# An antibody against sigma-70 region 2: aromatic rings among charges

How can a binder cover exposed hydrophobic side chains without stranding the charged groups between them? That is the problem posed by sigma-70 region 2 from Sphingobacterium nematocida, where a mostly helical surface mixes aromatic rings with acidic and basic residues. None of the binders here has been made or assayed; all structures and binding effects are computed.

Target sequence: MIVKTNMPTTIDTYWDKFLNGDKFAFEQIYRSLVPQLYEYGMRHYKDETLVRDAIQDVFVKFWESRAKLKNITSPKHYLLVAMKKRP

Starting antibody Fv: VH: QVQLQESGPGLVKPSETLSLTCTVSGGSISFYYLSWIRQPPGKGLEWIGYIFLGAITIYNPSLKSRVTISVDTAKNQFSLNLNSVTAADTAVYYCAREPFELFIPIFGADDGHVWGQGTPVTVSS VL: DIVMTQSPLSLPVTPGEPASMSCRSSQSLLYDDDYTLLDWYLQKPGQSPQLLIYLASNRFSGVSDRFSGSGSGTNFTLKISRVEAEDVGVYYCMQHFQNSDTFGPGTKVDIK

Here is the predicted structure of the unmutated complex.
Amino acid sequence: MIVKTNMPTTIDTYWDKFLNGDKFAFEQIYRSLVPQLYEYGMRHYKDETLVRDAIQDVFVKFWESRAKLKNITSPKHYLLVAMKKRP
Amino acid sequence: QVQLQESGPGLVKPSETLSLTCTVSGGSISFYYLSWIRQPPGKGLEWIGYIFLGAITIYNPSLKSRVTISVDTAKNQFSLNLNSVTAADTAVYYCAREPFELFIPIFGADDGHVWGQGTPVTVSS
Amino acid sequence: DIVMTQSPLSLPVTPGEPASMSCRSSQSLLYDDDYTLLDWYLQKPGQSPQLLIYLASNRFSGVSDRFSGSGSGTNFTLKISRVEAEDVGVYYCMQHFQNSDTFGPGTKVDIK
Repeated sequence: MIVKTNMPTTIDTYWDKFLNGDKFAFEQIYRSLVPQLYEYGMRHYKDETLVRDAIQDVFVKFWESRAKLKNITSPKHYLLVAMKKRP
Repeated sequence: QVQLQESGPGLVKPSETLSLTCTVSGGSISFYYLSWIRQPPGKGLEWIGYIFLGAITIYNPSLKSRVTISVDTAKNQFSLNLNSVTAADTAVYYCAREPFELFIPIFGADDGHVWGQGTPVTVSS
Repeated sequence: DIVMTQSPLSLPVTPGEPASMSCRSSQSLLYDDDYTLLDWYLQKPGQSPQLLIYLASNRFSGVSDRFSGSGSGTNFTLKISRVEAEDVGVYYCMQHFQNSDTFGPGTKVDIK
């Protein structure tokens, strides 16, 4: 695998393993993205319980859909869009 | 401060389903790995499986066809069902909570890794 | 699947002296050159297991600095710098390199 970025992110490092169902890779990607999703959620919901539920739900779907995600360019953007679409 | 307590029948007949519940008190089950582990008499520890983020399950491949782990968020509980038991399933069963802790800060007394005290289960006719 | 072995299976110890035990895995537990996915647990007599060391060398919160873990790849060591009576029990290593976790068979530590 050739890494093409000047500064590979945690997501770049663990992406292929995540797609293949690797739990530890998923943990690292989760940990790298949660602060941004939390910041977004708190600005919009103002309720930590709702934000935590939203983050949990979108990451469950992220895991379940991983076979379909190999061509996305921004996992962060994907998850932010998923949070916006929640009722 | 966080405590886990296993509950369920101590005796199960062969071919029936073993059902256990772990009740978590003094802490959350959100954003943790919620695990079941067993220990046959006089033997070592065997991981059964875990559930995390309330829905993602990973099971020991040798048990996967017979195991279901689920969460009841309203009761702050998670459960184990093991189908079609045999004498080989006789063991002490432990539940455990392990941190997924980037999101939840560690409180002084809450270390994140907490095991229940274990509940013995015998499979016998 | 990853096979975990431990030696010795029985380790008689003398209070005040150092003790050492080994764990081996059938394949490397070094994840992407960054993390060694190996933990150590202690099960004291009549108790449930408790985490001692995570990621090969990190002491869990509240664990005495008498305990240290080391190793990489397939070879791991747990050391107790000065054994105390409360250290009696069975020590398990555990891999979480694969999605499914695997415990070693345990090293039973007893006072001589």

Numbering is sequential along each chain rather than following an antibody scheme. Each candidate is compared with the parent sequence, the best design up to that point.

## The Phe24 patch and its neighbours

The first candidate combines heavy-chain Y33W in CDR-H1 with light-chain Y31I in CDR-L1, and is predicted to bind about as well as the parent sequence. The tryptophan keeps the hydrogen bond to target Glu27 and adds contact with Lys23 and Phe26. The isoleucine still covers target Tyr14, Lys17 and Phe24, but cannot make tyrosine's hydrogen bonds to Asp22 and the Ala25 backbone. A gain may offset a loss, and neither mutation is kept.

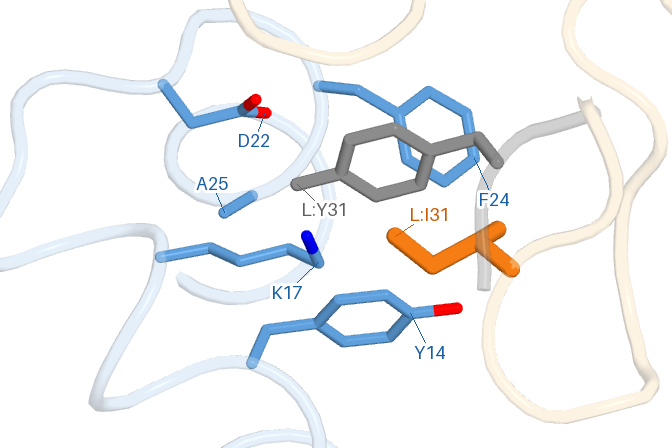
Light-chain Y31I near target Tyr14, Lys17, Asp22 and Phe24, with the old side chain gray, the new one orange and the target blue. Dashes in these pictures mark polar contacts in a single prediction; only those that persist from model to model count as bonds in the text.

Predicted binding strength for light-chain L37N, also in CDR-L1, is lower than for the parent sequence. Leucine rests against target Phe24, whereas the asparagine variant has no reliable pose. The ring probably needs a nonpolar partner here.

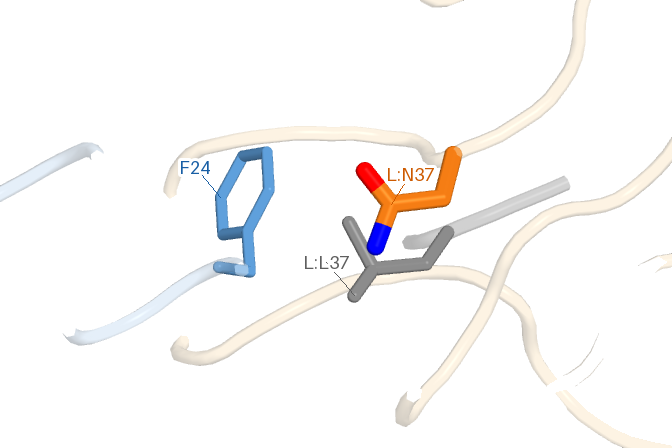
Light-chain L37N beside target Phe24.

## CDR-H3 and the arginines

The computed effect of heavy-chain L102I on target engagement is negligible. Leucine only grazes target Arg31 and isoleucine lies against it more fully, while light-chain Tyr31 loses its bond to the target's Ala25 backbone. Leucine stays.

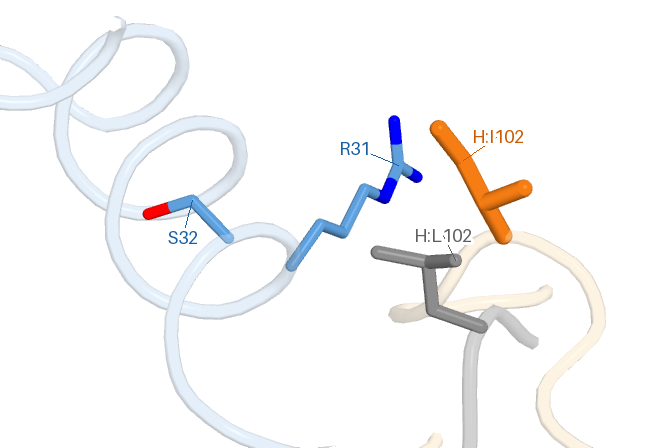
Heavy-chain L102I near target Arg31 and Ser32.

If heavy-chain I104L is made, the antibody is expected to bind equally well. Neither isomer holds a steady contact with the target, which may explain the indifference, although heavy-chain Phe103 now reaches target Tyr30. The parent sequence stands.

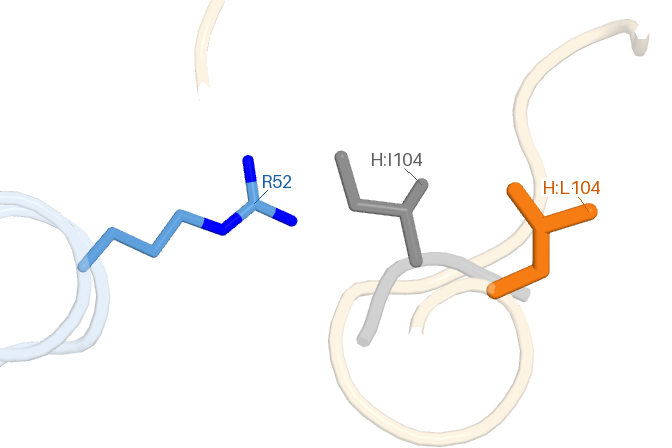
Heavy-chain I104L near target Arg52.

## Around Tyr14 and Lys23

The next candidate carries light-chain Y35N in CDR-L1, and the predicted result is enhanced binding. Asparagine keeps tyrosine's contact with target Phe24 and adds a hydrogen bond to target Tyr14, as does light-chain Asp32. A smaller, neutral polar group may let the loop settle more comfortably. This becomes the parent sequence.

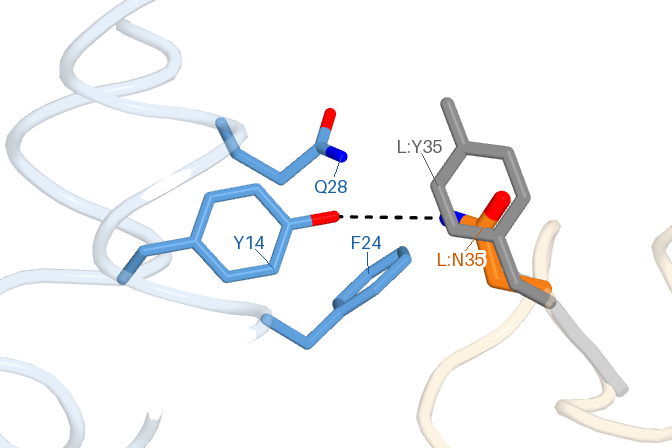
Light-chain Y35N with target Tyr14, Phe24 and Gln28.

Heavy-chain Y50V, in CDR-H2, is a predicted gain for binding. Tyrosine touches and hydrogen-bonds to target Lys23, while valine makes no lasting target contact. Light-chain Asn99, however, gains a backbone hydrogen bond to that lysine, so removing the ring may let it sit better against CDR-L3. The mutation is carried forward.

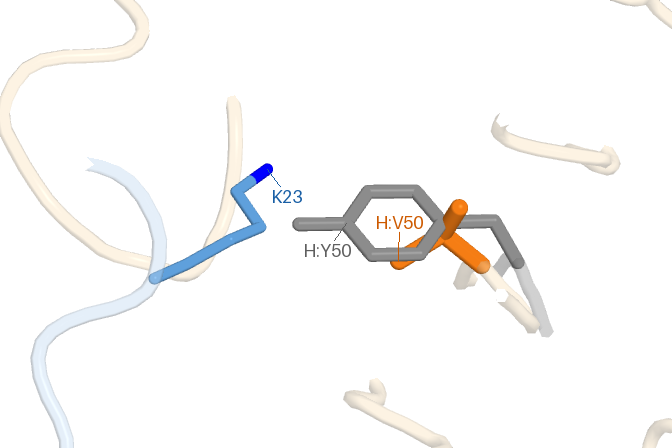
Heavy-chain Y50V near target Lys23.

## The loops facing Phe24 and Phe26

Heavy-chain P99T, in CDR-H3, is modelled as a compromised binder. Neither residue steadily engages the target, but the adjacent heavy-chain Phe100 loses contact with target Phe26. Proline's rigidity may help position that ring.

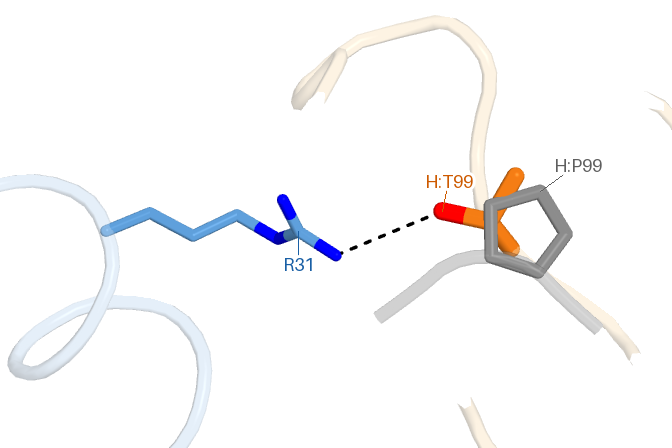
Heavy-chain P99T near target Arg31.

For light-chain Y31G, predicted binding strength is far below that of the parent sequence. Tyrosine spans target Tyr14, Lys17, Asp22 and Phe24 and hydrogen-bonds to the aspartate; with glycine, no dependable pose emerges. Since isoleucine was tolerated in a paired change, lost bulk is a likelier cause than the lost hydroxyl.

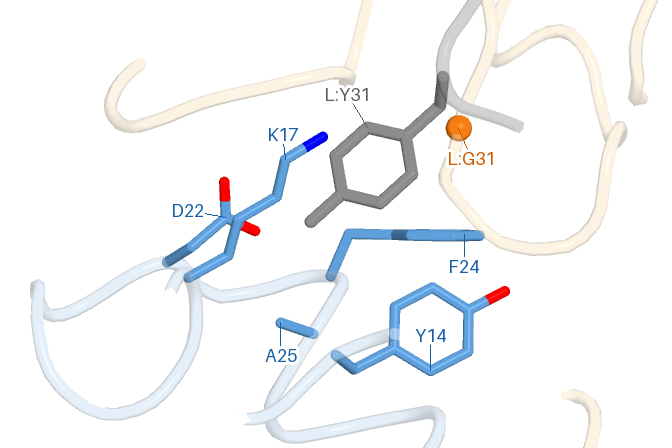
Light-chain Y31G, laid onto the earlier design's pose, with target Tyr14, Lys17, Asp22 and Phe24.

The computed effect of heavy-chain I56F, in CDR-H2, is sharply reduced engagement. Isoleucine touches target Phe26 and Trp63. Phenylalanine keeps Trp63 but leaves Phe26 for Val60 and Glu64, suggesting that the flat ring cannot occupy the space that suits a branched chain.

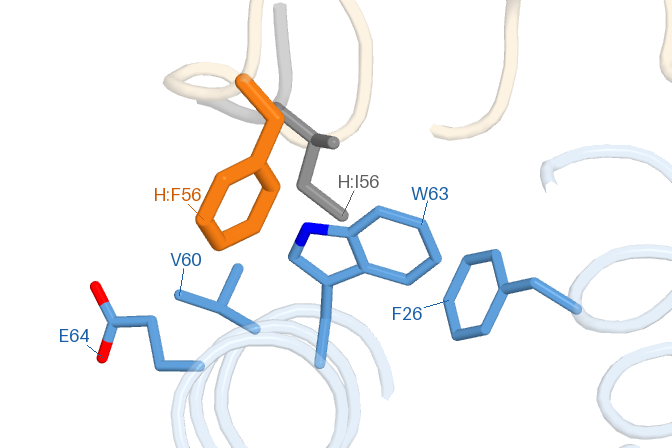
Heavy-chain I56F among target Phe26, Val60, Trp63 and Glu64.

If heavy-chain Y33R and G54L are made together, binding is expected to stay about the same. In CDR-H1, arginine turns tyrosine's hydrogen bond with target Glu27 into a salt bridge, but brings positive charge close to target Lys23. In CDR-H2, leucine leans on target Gln56, which glycine hardly reaches. Attraction and repulsion may cancel, though the pair cannot be disentangled. Neither is adopted.

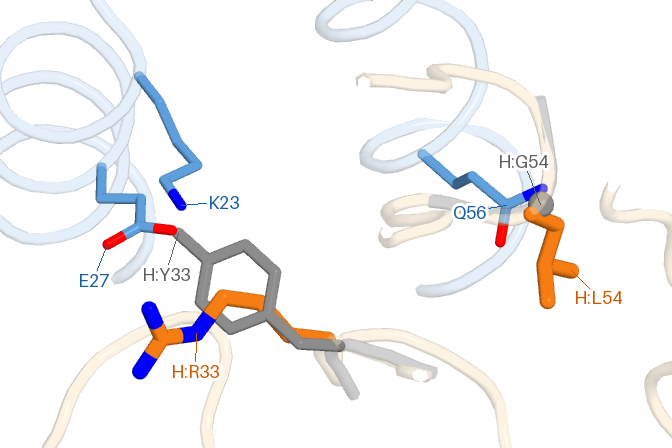
Heavy-chain Y33R and G54L with target Lys23, Glu27 and Gln56.

The binder is next changed by light-chain N35D, and the prediction is impaired binding. Aspartate keeps only a marginal contact with target Phe24, and light-chain Asp32 loses its hydrogen bond to target Tyr14. With shape nearly unchanged, charge is the likely cause, as this loop is already rich in aspartates.

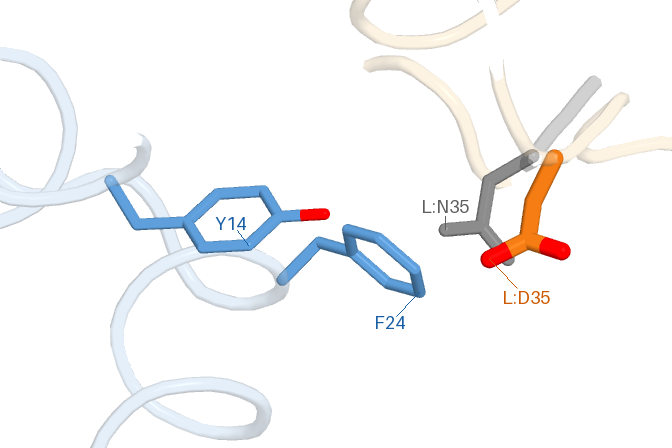
Light-chain N35D with target Tyr14 and Phe24.

Heavy-chain L53Y, in CDR-H2, is a large predicted loss for binding. Tyrosine keeps leucine's contacts with target Phe26, Gln56 and Val60, including the backbone hydrogen bond to Gln56, and also reaches Tyr30 and Phe59. These contacts do not explain the loss; crowding or a buried hydroxyl might.

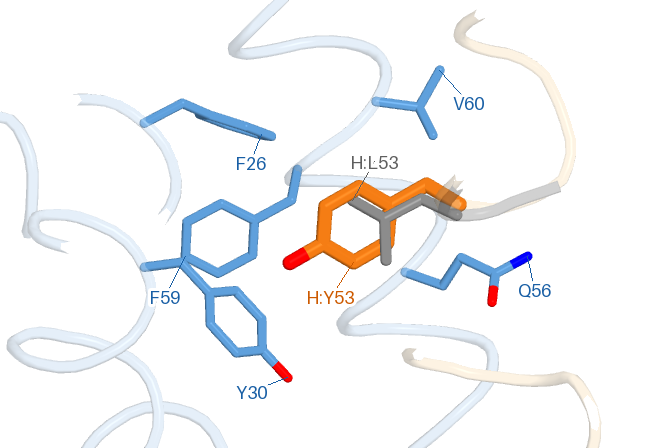
Heavy-chain L53Y among target Phe26, Tyr30, Gln56, Phe59 and Val60.

## CDR-L1 and the heavy-chain loops

The candidate pairing heavy-chain I106P with light-chain Y31H is modelled as an improved binder. Histidine preserves tyrosine's contacts, including the hydrogen bond to target Asp22, and adds a backbone hydrogen bond to target Lys17. In CDR-H3, proline brushes target Arg52, where isoleucine had no stable contact. Heavy-chain Phe100 also gains a backbone bond to target Arg31, while heavy-chain Phe103 and Ile104 reach target Pro35 and Val34, respectively. Proline may organize this loop, but neither mutation can be credited alone. Both enter the parent sequence.

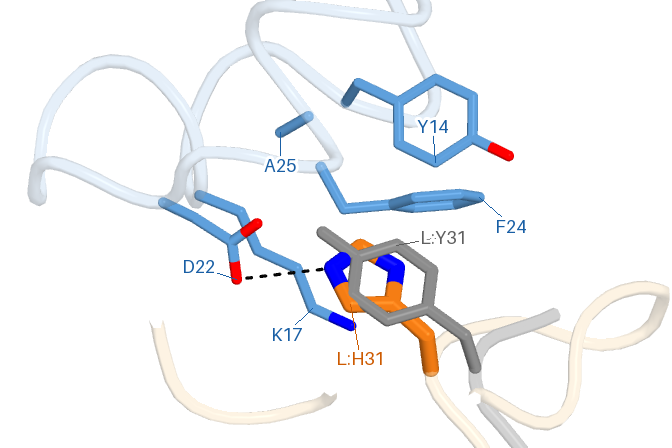
Light-chain Y31H with target Tyr14, Lys17, Asp22 and Phe24.

Predicted binding strength for light-chain H31N is much lower than for this new parent sequence. Asparagine loses histidine's bonds to target Lys17 and Asp22 and only skims Tyr14 and Phe24. Far away, heavy-chain Phe103 lets go of target Pro35 and Tyr38. Polarity apparently cannot substitute for the surface that a ring or a bulky aliphatic group supplies.

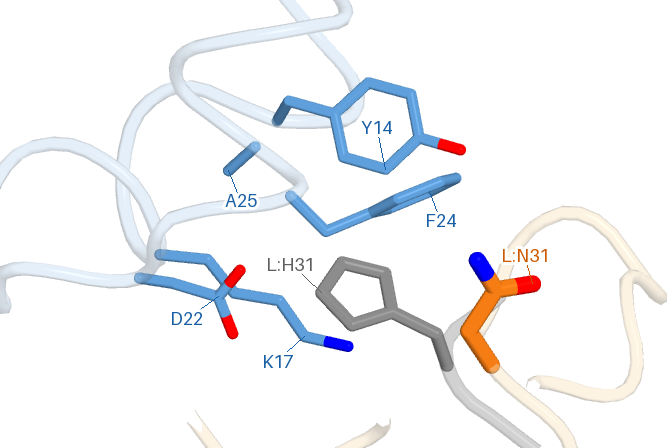
Light-chain H31N with target Tyr14, Lys17, Asp22 and Phe24.

With light-chain N35S, computed target engagement is comparable to that of the parent sequence. Serine retains contact with target Phe24, now joined by light-chain Asp33, but lacks asparagine's hydrogen bond to target Tyr14. Being small and uncharged may therefore matter more than that bond. Asparagine stays.

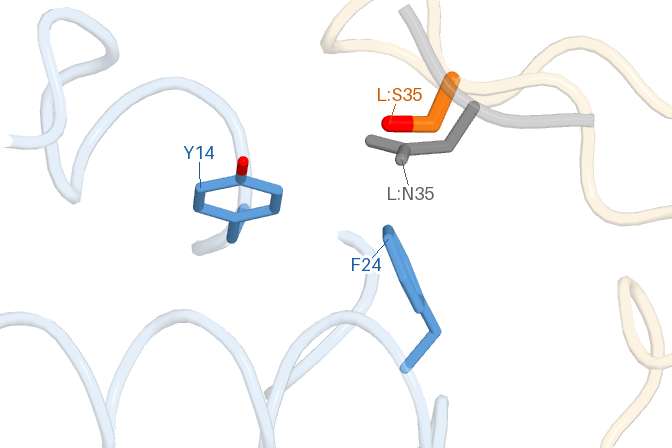
Light-chain N35S with target Tyr14 and Phe24.

If heavy-chain I58Y and L102F are made together, the antibody is expected to bind far worse. In CDR-H2, tyrosine keeps isoleucine's contact with target Lys23, reaches Trp63 and hydrogen-bonds to the backbone of Gly21 in a target loop. In CDR-H3, phenylalanine meets target Arg31 as leucine did. Meanwhile, heavy-chain Ile56 loses target Val60, and heavy-chain Glu101 loses its hydrogen bond to target Tyr30. Either ring could be displacing its neighbours.

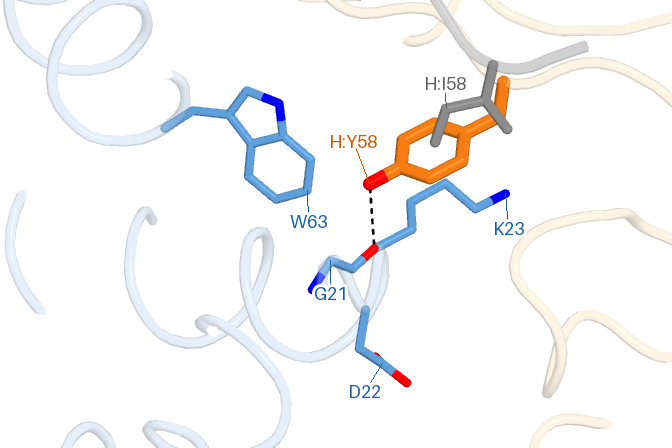
Heavy-chain I58Y with target Gly21, Asp22, Lys23 and Trp63.

Another candidate introduces heavy-chain I58M and E101R, and severe impairment is predicted. Methionine adds target Trp63 to isoleucine's Lys23 contact. In CDR-H3, arginine gives up glutamate's hydrogen bond and contact with target Tyr30, lying instead along Glu27 and Arg31, with a backbone bond to Glu27. Other CDR-H3 contacts shift, and heavy-chain Ile56 again loses target Val60. Charge reversal beside a target arginine is a plausible cause, but so is enlarging heavy-chain position 58.

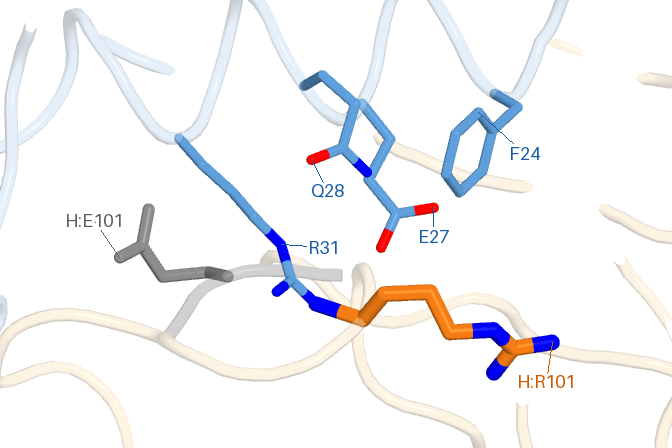
Heavy-chain E101R, with the old binder laid onto the new pose, near target Phe24, Glu27, Gln28 and Arg31.

## The interface as a whole

The best design carries heavy-chain Y50V and I106P with light-chain Y31H and Y35N. It is predicted to bind far better than the starting antibody, and its interface is modelled with confidence.

Final sequence: VH: QVQLQESGPGLVKPSETLSLTCTVSGGSISFYYLSWIRQPPGKGLEWIGVIFLGAITIYNPSLKSRVTISVDTAKNQFSLNLNSVTAADTAVYYCAREPFELFIPPFGADDGHVWGQGTPVTVSS VL: DIVMTQSPLSLPVTPGEPASMSCRSSQSLLHDDDNTLLDWYLQKPGQSPQLLIYLASNRFSGVSDRFSGSGSGTNFTLKISRVEAEDVGVYYCMQHFQNSDTFGPGTKVDIK

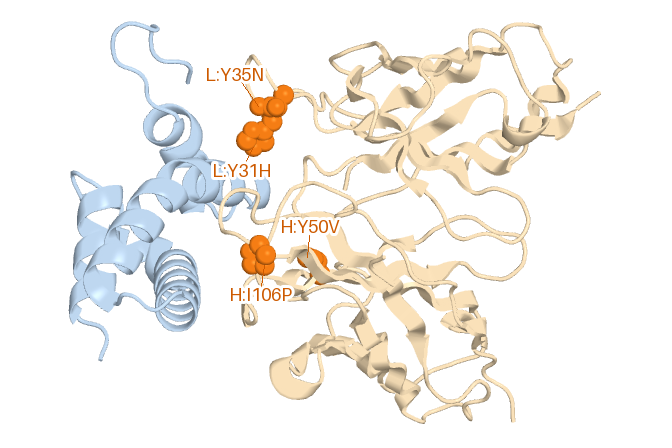
The final complex, with the target pale blue, the binder pale orange and side chains that differ from the start as orange spheres.

Around target Tyr14 and Phe24, the predictions favor a substantial side chain such as histidine at light-chain position 31, a small neutral one at 35 and leucine at 37. Near target Lys23, they favor valine over tyrosine at heavy-chain position 50, with light-chain Asn99 and Asp101 supplying polar partners.

Against target Phe26, Val60 and Trp63, they favor aliphatic side chains at heavy-chain positions 53 and 56. Along the surface from target Tyr30 to Tyr38, the preferred CDR-H3 keeps Pro99, Phe100, Glu101 and Phe103, with Pro106 supported only as part of a pair.

The models argue against glycine or asparagine at light-chain position 31, negative charge at 35, an amide at 37, and aromatic rings at heavy-chain positions 53 and 56. Paired mutations also counsel caution about enlarging heavy-chain position 58 or 102, or reversing the charge at 101. On this target, the predictions favor a side chain that fits its space over one that simply touches more residues.